The target is a glyoxalase/bleomycin resistance/dioxygenase family protein from Mycolicibacterium.

Target sequence: MNSEPELLAVTIFCANVSRSITFYEALGVQFDDDLHGGVGPVVIGLHPASERWPTTRTAISLTVPDLGLVTAALDALGVPWESVEGLSGKVIRTSDPVGSRVLLAQRV

Starting binder: SLEEEIRRLRRKAKEVEKEGMKRMEEEGIVANIILIVSPGESLSESVRKIANEFEGNVYVVALDGTIRRVPKEQ

Backbone model:
């Protein structure tokens, strides 16, 4: 039993929701009609930005089942990425449409 | 089953998110990111790290409906 809070969901405020959907779908996230999609045990929710909800810029680290499929999808979208040296093997770095840093590693 | 429990928690998180945003909007709160967490007296280390790496206003909404602004660490 864990008495400390666990992260369950994150709301990301997007300058362009359609572009953010396309980006996170390239990472393997599947969004429902409410624009919520699972990333492991955590839910990511997309919402339009406004003065009350300014764009979200953060750092995200994910594992994906097939890093090669992700880099191919990013290439097809024209989204730049770069390889970085990781402690546990190959890691790539990219950015979401609002400038959030995204690190991706191959899930074992 | 574990799958049923995960789906239940995700549905609850969506409900809390929507109600929390409605309350924050009514109070005039500006938030750059909202973190939905399980109930607890303190924020986990991972939630604090996210808040400290993020520029802007970080709000946490717990499943019990509690809304807290996460202060930046000095």
């Amino acid at each position: 039993m864990n008495s400390e809070p666990e992260l369950l969901a994150v709301t990301i405020f997007c300058a362009n929701v359609s572009r953010s959907i396309t980006f996170y779908e390239a990472l393997g996230v599947q969004f429902d009609d409410d624009l919520h999609g699972g990333v492991g045990p955590v839910v990511i929710g997309l919402h339009p930005a406004s003065e009350r909800w300014p764009t979200t810029r953060t750092a995200i680290s994910l594992t994906v089942p097939d890093l090669g499929l992700v880099t191919a999808a990013l290439d097809a979208l024209g989204v730049p990425w770069e390889s970085v040296e990781g402690l546990s093997g190959k890691v790539i770095r990219t950015s979401d449409p609002v400038g959030s840093r995204v690190l991706l590693a191959q899930r074992v | 089953s574990l799958e049923e429990e995960i789906r239940r928690l995700r549905r609850k998180a969506k409900e809390v998110e929507k109600e929390g945003m409605k309350r924050m909007e009514e109070e005039g709160i500006v938030a750059n990111i909202i973190l939905i967490v399980s109930p607890g007296e303190s924020l986990s280390e991972s939630v604090r790290k996210i808040a400290n790496e993020f520029e802007g206003n970080v709000y946490v909404v717990a499943l019990d409906g509690t809304i807290r602004r996460v202060p930046k660490e000095q």

Nothing here was measured: every structure and outcome is a computer prediction.

Problem: The starting binder has no reliable pose to show contacts. Is changing its loop proline 39 to glutamate and second-helix valine 47 to isoleucine predicted to make it stickier?

Solution: Yes, stickier, and this variant becomes the current lead. Glu39 finds no steady partner, while Ile47 rests against target Leu7. The longer hydrophobic side chain may help, though the substitutions are not tested separately.

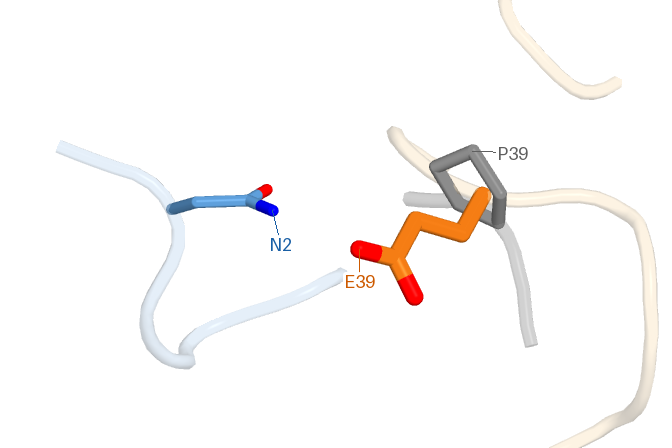
Proline 39 to glutamate near target Asn2, with the old side chain gray, the new orange and target residues blue. In every panel, a dashed line is a polar contact in that particular model; the text goes by what most predictions agree on, which may be fewer bonds.

Problem: The binder's loop residue Ile29 grazes target Arg52 and Trp53, and its second-helix Ile50 grazes Leu7. How would isoleucine 29 to threonine with isoleucine 50 to valine change the modelled interaction?

Solution: It would weaken it, leaving no dependable pose. Both side chains shrink, but such faint contacts hardly explain the loss.

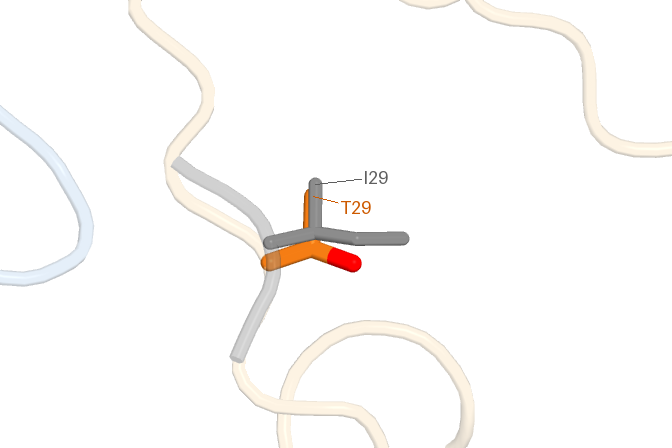
Isoleucine 29 to threonine, with no target residue close enough to draw.

Problem: Glu17, in the binder's first helix, hydrogen-bonds to target Thr11 and His36. Its strand residue Ile34 pairs backbones with Thr11 and touches Phe13. Does glutamate 17 to tyrosine with isoleucine 34 to valine improve predicted binding?

Solution: No, it makes it far worse, and the pose becomes uncertain. Tyrosine may not reproduce the carboxylate's hydrogen bonds, and valine offers Phe13 less surface.

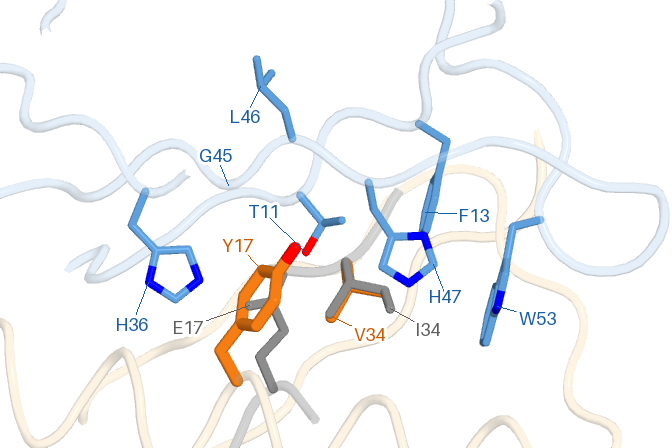
Glutamate 17 to tyrosine and isoleucine 34 to valine near target Thr11, Phe13 and His36.

Problem: One turn beyond Glu17, binder Met21 nestles against target Phe13, His47 and Trp53. Is glutamate 17 to histidine with methionine 21 to tryptophan a predicted gain, loss or neutral change?

Solution: A large loss, with no trustworthy placement. Flexible methionine probably fits among those rings better than bulky tryptophan, and histidine may miss glutamate's partners.

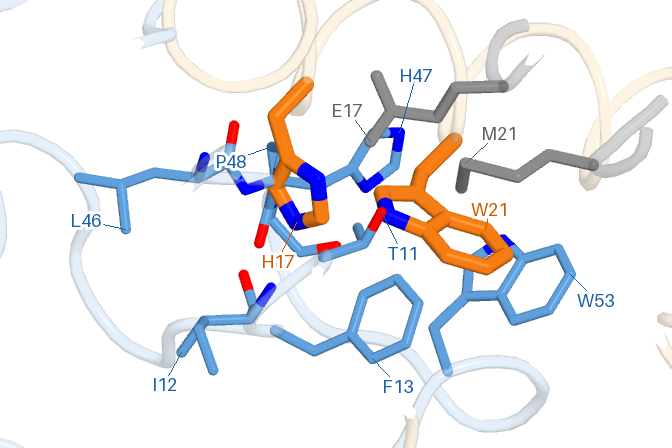
Glutamate 17 to histidine and methionine 21 to tryptophan, overlaid on the lead's pose near target Thr11, Phe13 and Trp53.

Problem: The binder's first-helix Arg10 leans on target Val43, and its loop Gly28 brushes Arg52. Should arginine 10 to glutamate with glycine 28 to aspartate make it stickier in the model?

Solution: No, about equally sticky, so the lead stays. Glu10 still touches Val43, suggesting that positive charge is dispensable there. Asp28 forms a salt bridge with Arg52, without net benefit to the variant.

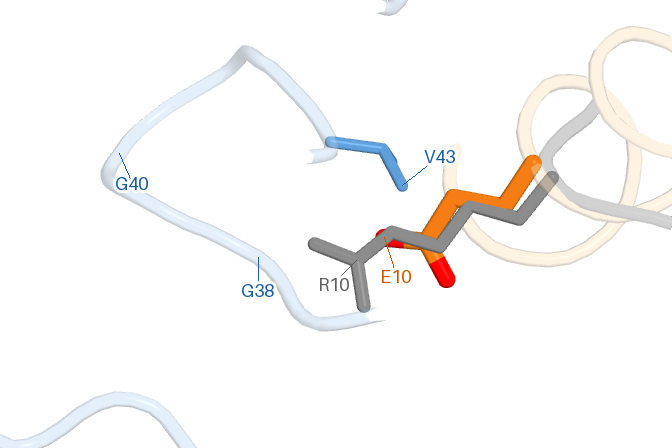
Arginine 10 to glutamate near target Gly38, Gly40 and Val43.

Problem: In the binder's loop, Ile29 skims target Arg52 and Trp53, and Asn32 makes a backbone hydrogen bond to Thr56. How would isoleucine 29 to aspartate with asparagine 32 to leucine change the computed interaction?

Solution: It would weaken it greatly, and no clear pose emerges. The loop leading into the strand may depend on these side chains for its shape.

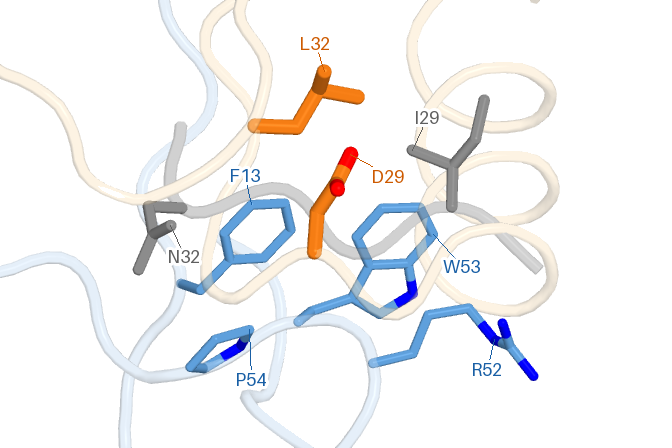
Isoleucine 29 to aspartate and asparagine 32 to leucine, overlaid on the lead's pose near target Arg52, Trp53 and Pro54.

Problem: Binder Ser38, just past the strand, pairs backbones with target Glu6 and touches Leu8, while Gly28 lightly meets Arg52. Does glycine 28 to alanine with serine 38 to alanine improve predicted binding?

Solution: No, it makes it much worse, with the placement in doubt. Position 28 accepted aspartate earlier, so suspicion falls on losing serine's hydroxyl, without proof.

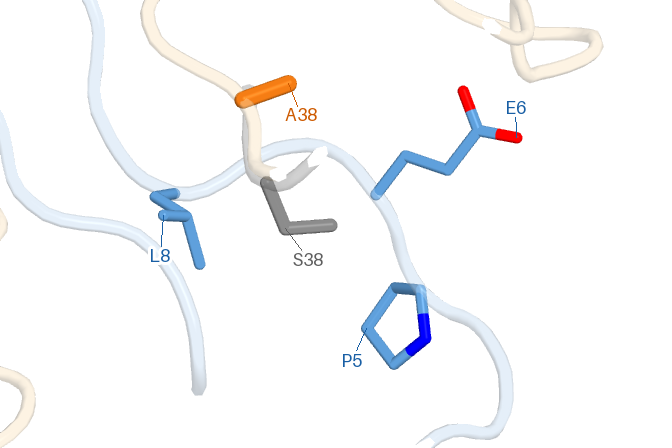
Serine 38 to alanine, overlaid on the lead's pose near target Pro5, Glu6 and Leu8.

Problem: In the binder's first helix, Glu17 bonds to target Thr11 and His36, and Glu25 lies against Arg52. Is glutamate 17 to lysine with glutamate 25 to phenylalanine a modelled gain, loss or neutral change?

Solution: A large loss, without a credible pose. Lysine cannot accept hydrogen bonds as glutamate does, and phenylalanine may crowd Arg52.

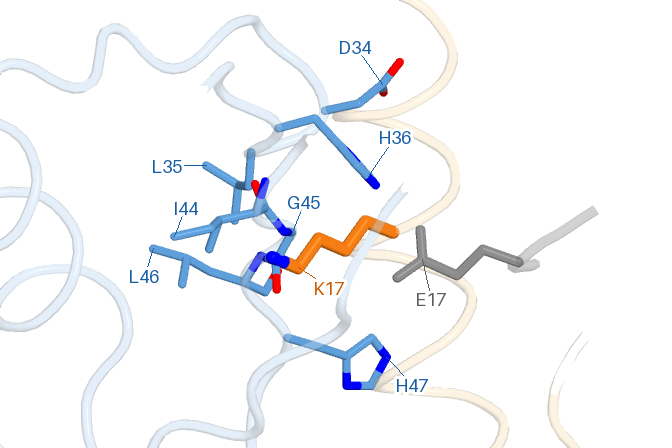
Glutamate 17 to lysine, overlaid on the lead's pose near target Asp34, His36 and His47.

Problem: Binder Glu17 holds target Thr11 and His36, while Met21 meets Phe13, His47 and Trp53. Are glutamate 17 to leucine and methionine 21 to glutamine expected to make the binder stickier?

Solution: No, far less sticky, and the model cannot place it reliably. Both sites probably suffer: leucine brings no hydrogen-bonding group, and glutamine puts a polar amide among aromatic rings.

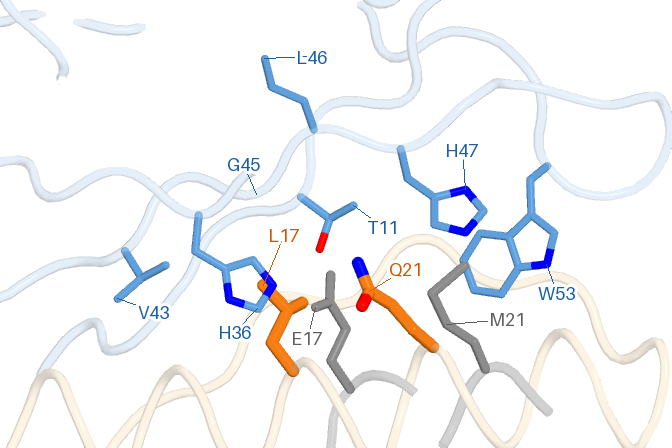
Glutamate 17 to leucine and methionine 21 to glutamine near target Thr11, His36, His47 and Trp53.

Problem: The binder's strand residue Ile36 pairs backbones with target Leu8 and Ala9, and Ser38 with Glu6. How would isoleucine 36 to phenylalanine with serine 38 to isoleucine change the predicted interaction?

Solution: It would weaken it sharply, leaving the pose unresolved. Added bulk may disturb the close approach that backbone pairing needs.

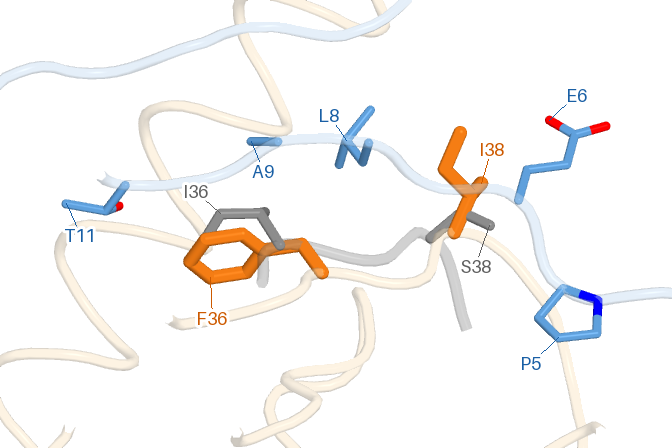
Isoleucine 36 to phenylalanine and serine 38 to isoleucine near target Glu6, Leu8 and Ala9.

Problem: Binder Arg10 contacts target Val43, and Met21 contacts Phe13, His47 and Trp53. Does arginine 10 to leucine with methionine 21 to glutamate improve computed binding?

Solution: No, it makes it far worse, with no convincing pose. Burying a charge among the rings is probably costly, though Leu10 may contribute.

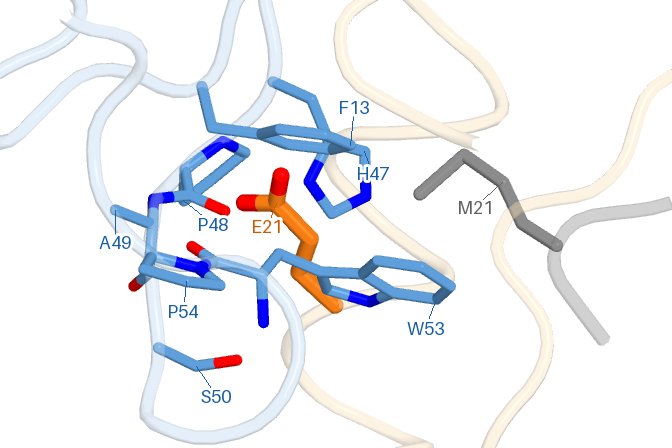
Methionine 21 to glutamate, overlaid on the lead's pose near target Phe13, His47 and Trp53.

Problem: Binder Arg10 touches target Val43, and Ser38 touches Glu6 and Leu8. Is arginine 10 to leucine with serine 38 to isoleucine a predicted gain, loss or neutral change?

Solution: A large loss, and the placement is unreliable. Both substitutions appeared in earlier losses, always accompanied, so either could be responsible.

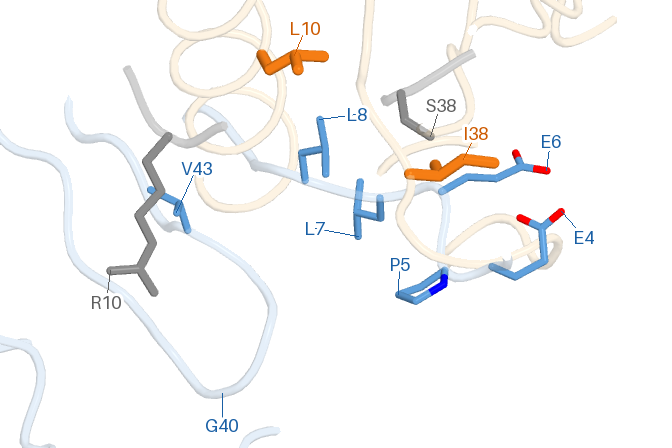
Arginine 10 to leucine and serine 38 to isoleucine, overlaid on the lead's pose near target Glu6, Leu8 and Val43.

Problem: Binder Ile34 sits against target Thr11 and Phe13, and Ser38 against Glu6 and Leu8. Would isoleucine 34 to leucine with serine 38 to valine make the modelled binder stickier?

Solution: No, less sticky, with an uncertain pose. Leucine favors strands less than isoleucine does, and valine, like alanine and isoleucine before it, lacks serine's hydroxyl.

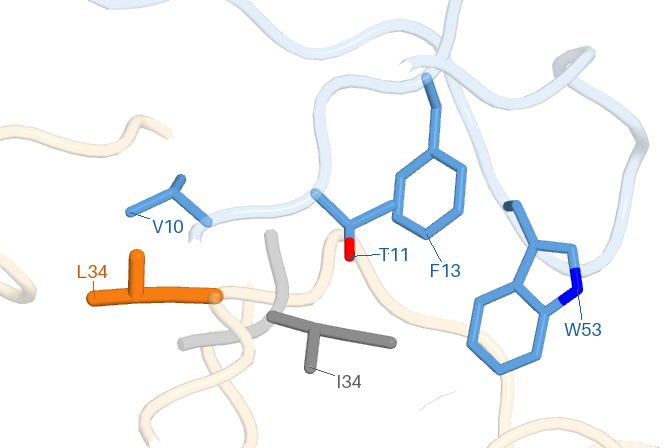
Isoleucine 34 to leucine near target Val10, Thr11, Phe13 and Trp53.

Problem: The binder's first-helix Lys14 forms salt bridges with target Asp32 and Asp34 and touches His36. Its second-helix Glu53 grazes Thr58 and Ala59. How would lysine 14 to arginine with glutamate 53 to aspartate change the predicted interaction?

Solution: It likely wouldn't change it, and the lead stands. Arg14 keeps Asp32 and His36 but loses Asp34, while Asp53 has no steady contact. Retaining positive charge at this acidic patch may suffice.

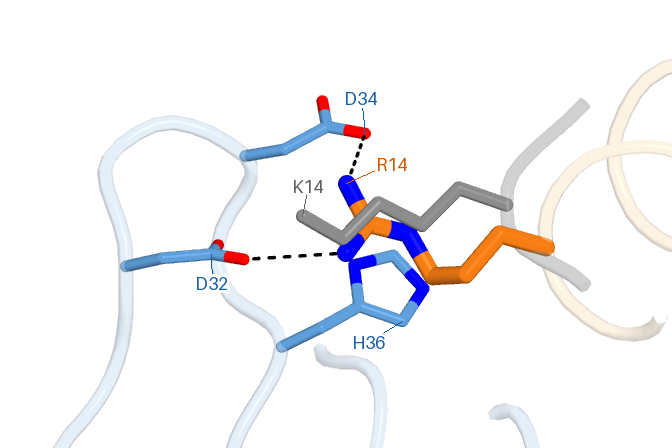
Lysine 14 to arginine near target Asp32, Asp34 and His36.

Problem: Binder Glu25 rests on target Arg52, and Phe54, in the loop after the second helix, rests on Thr58. Does glutamate 25 to alanine with phenylalanine 54 to alanine improve predicted binding?

Solution: Yes, greatly, and both substitutions join the lead. Ala25 still touches Arg52 and adds a backbone hydrogen bond to it. Binder Ala54 and Ile50 each make one to Thr58, and Ile47 now reaches target Pro5. Smaller side chains probably let the binder settle closer, though the credit cannot be divided.

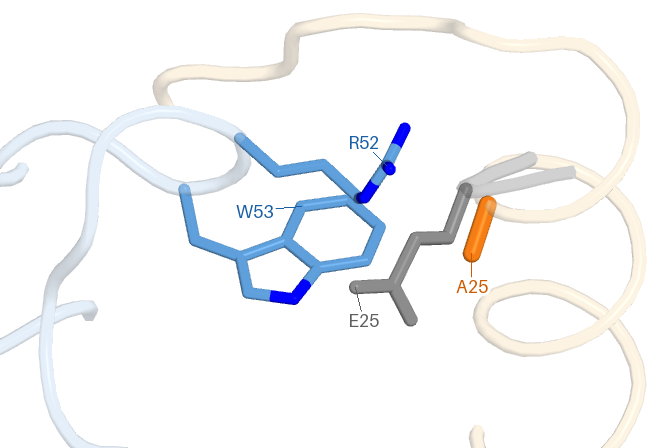
Glutamate 25 to alanine near target Arg52 and Trp53.

Problem: Binder Asn32 now touches target Pro54 as well as bonding to Thr56, and Glu39 brushes Pro5. Is asparagine 32 to glutamine with glutamate 39 to arginine a computed gain, loss or neutral change?

Solution: A loss. Gln32 keeps those contacts and adds a hydrogen bond to the backbone of target Thr55, while Arg39 skims Asn2 through Pro5. The contacts do not explain the decline.

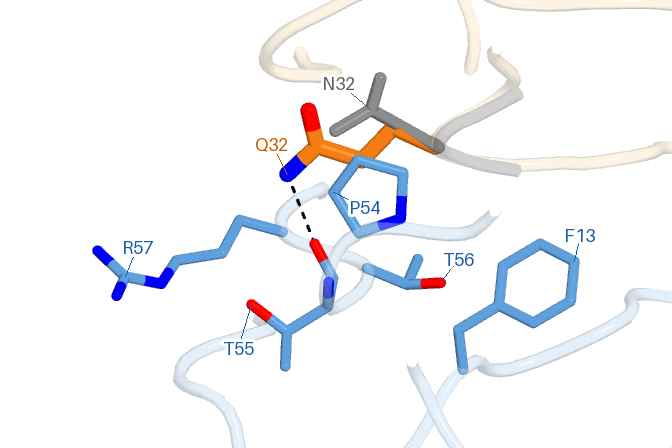
Asparagine 32 to glutamine near target Pro54, Thr55 and Thr56.

Problem: Binder Lys14 bridges target Asp32 and Asp34, and strand residue Ile33 packs against Val10, Thr56 and Thr58. Are lysine 14 to arginine and isoleucine 33 to valine predicted to make the binder stickier?

Solution: No, about equally sticky, so neither is kept. Arg14 again retains Asp32, while Val33 loses Val10 and only grazes the threonines. New contacts, including binder Ile34 with target Trp53, may compensate.

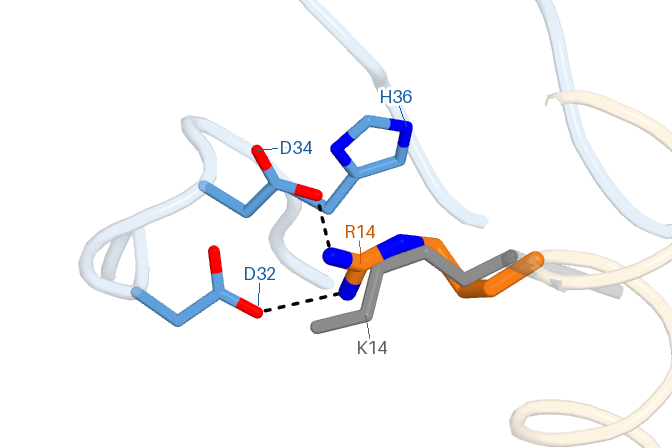
Lysine 14 to arginine beside target Asp32, Asp34 and His36.

Problem: The binder's first-helix Lys18 has no steady partner, and Ile36 pairs with target Leu8 and Ala9. How would lysine 18 to glutamate with isoleucine 36 to tyrosine change the modelled interaction?

Solution: It would weaken it. Glu18 also lacks a partner. Tyr36 keeps the pairing, touches Val10 and hydrogen-bonds to Thr11, but binder Glu17 stops packing on Thr11, and Ile47 on Pro5. The ring may displace its neighbors.

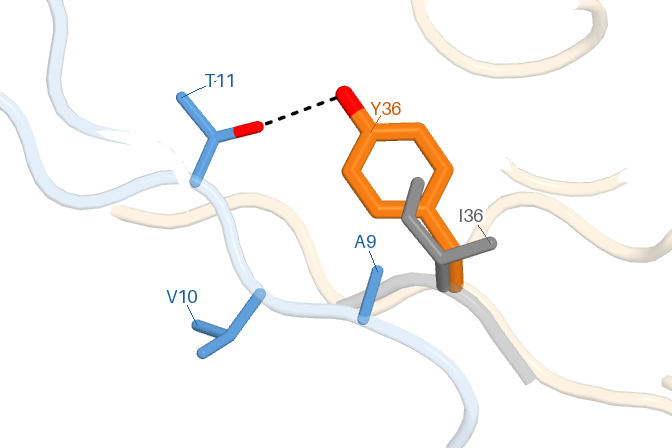
Isoleucine 36 to tyrosine near target Ala9, Val10 and Thr11.

The best design, with a confident pose and far better predicted binding than the start, carries Ala25, Glu39, Ile47 and Ala54.

Final binder: SLEEEIRRLRRKAKEVEKEGMKRMAEEGIVANIILIVSEGESLSESIRKIANEAEGNVYVVALDGTIRRVPKEQ

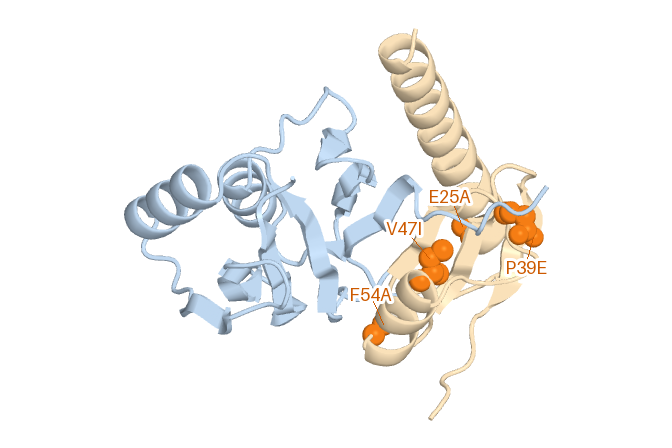
The final complex, with the target pale blue, the binder pale orange and the changed side chains as orange spheres.

The predictions favor a binder strand that pairs backbones along target Glu6 to Thr11, with isoleucines at binder positions 34 and 36, followed by a small, polar serine at 38. On the binder's first helix, they favor a positive charge at 14 for the target's aspartates, glutamate at 17 for Thr11 and His36, and flexible, hydrophobic methionine at 21 for Phe13, His47 and Trp53. Binder Ile47 covers target Pro5 and Leu7, and alanines at 25 and 54 suit close backbone contact with Arg52 and Thr58.

The predictions disfavor replacing the binder's Glu17, Met21 or Ser38, altering loop residues Ile29 and Asn32, or putting rings at 36, although every such change came paired with another. Extra contacts alone do not ensure better predicted binding.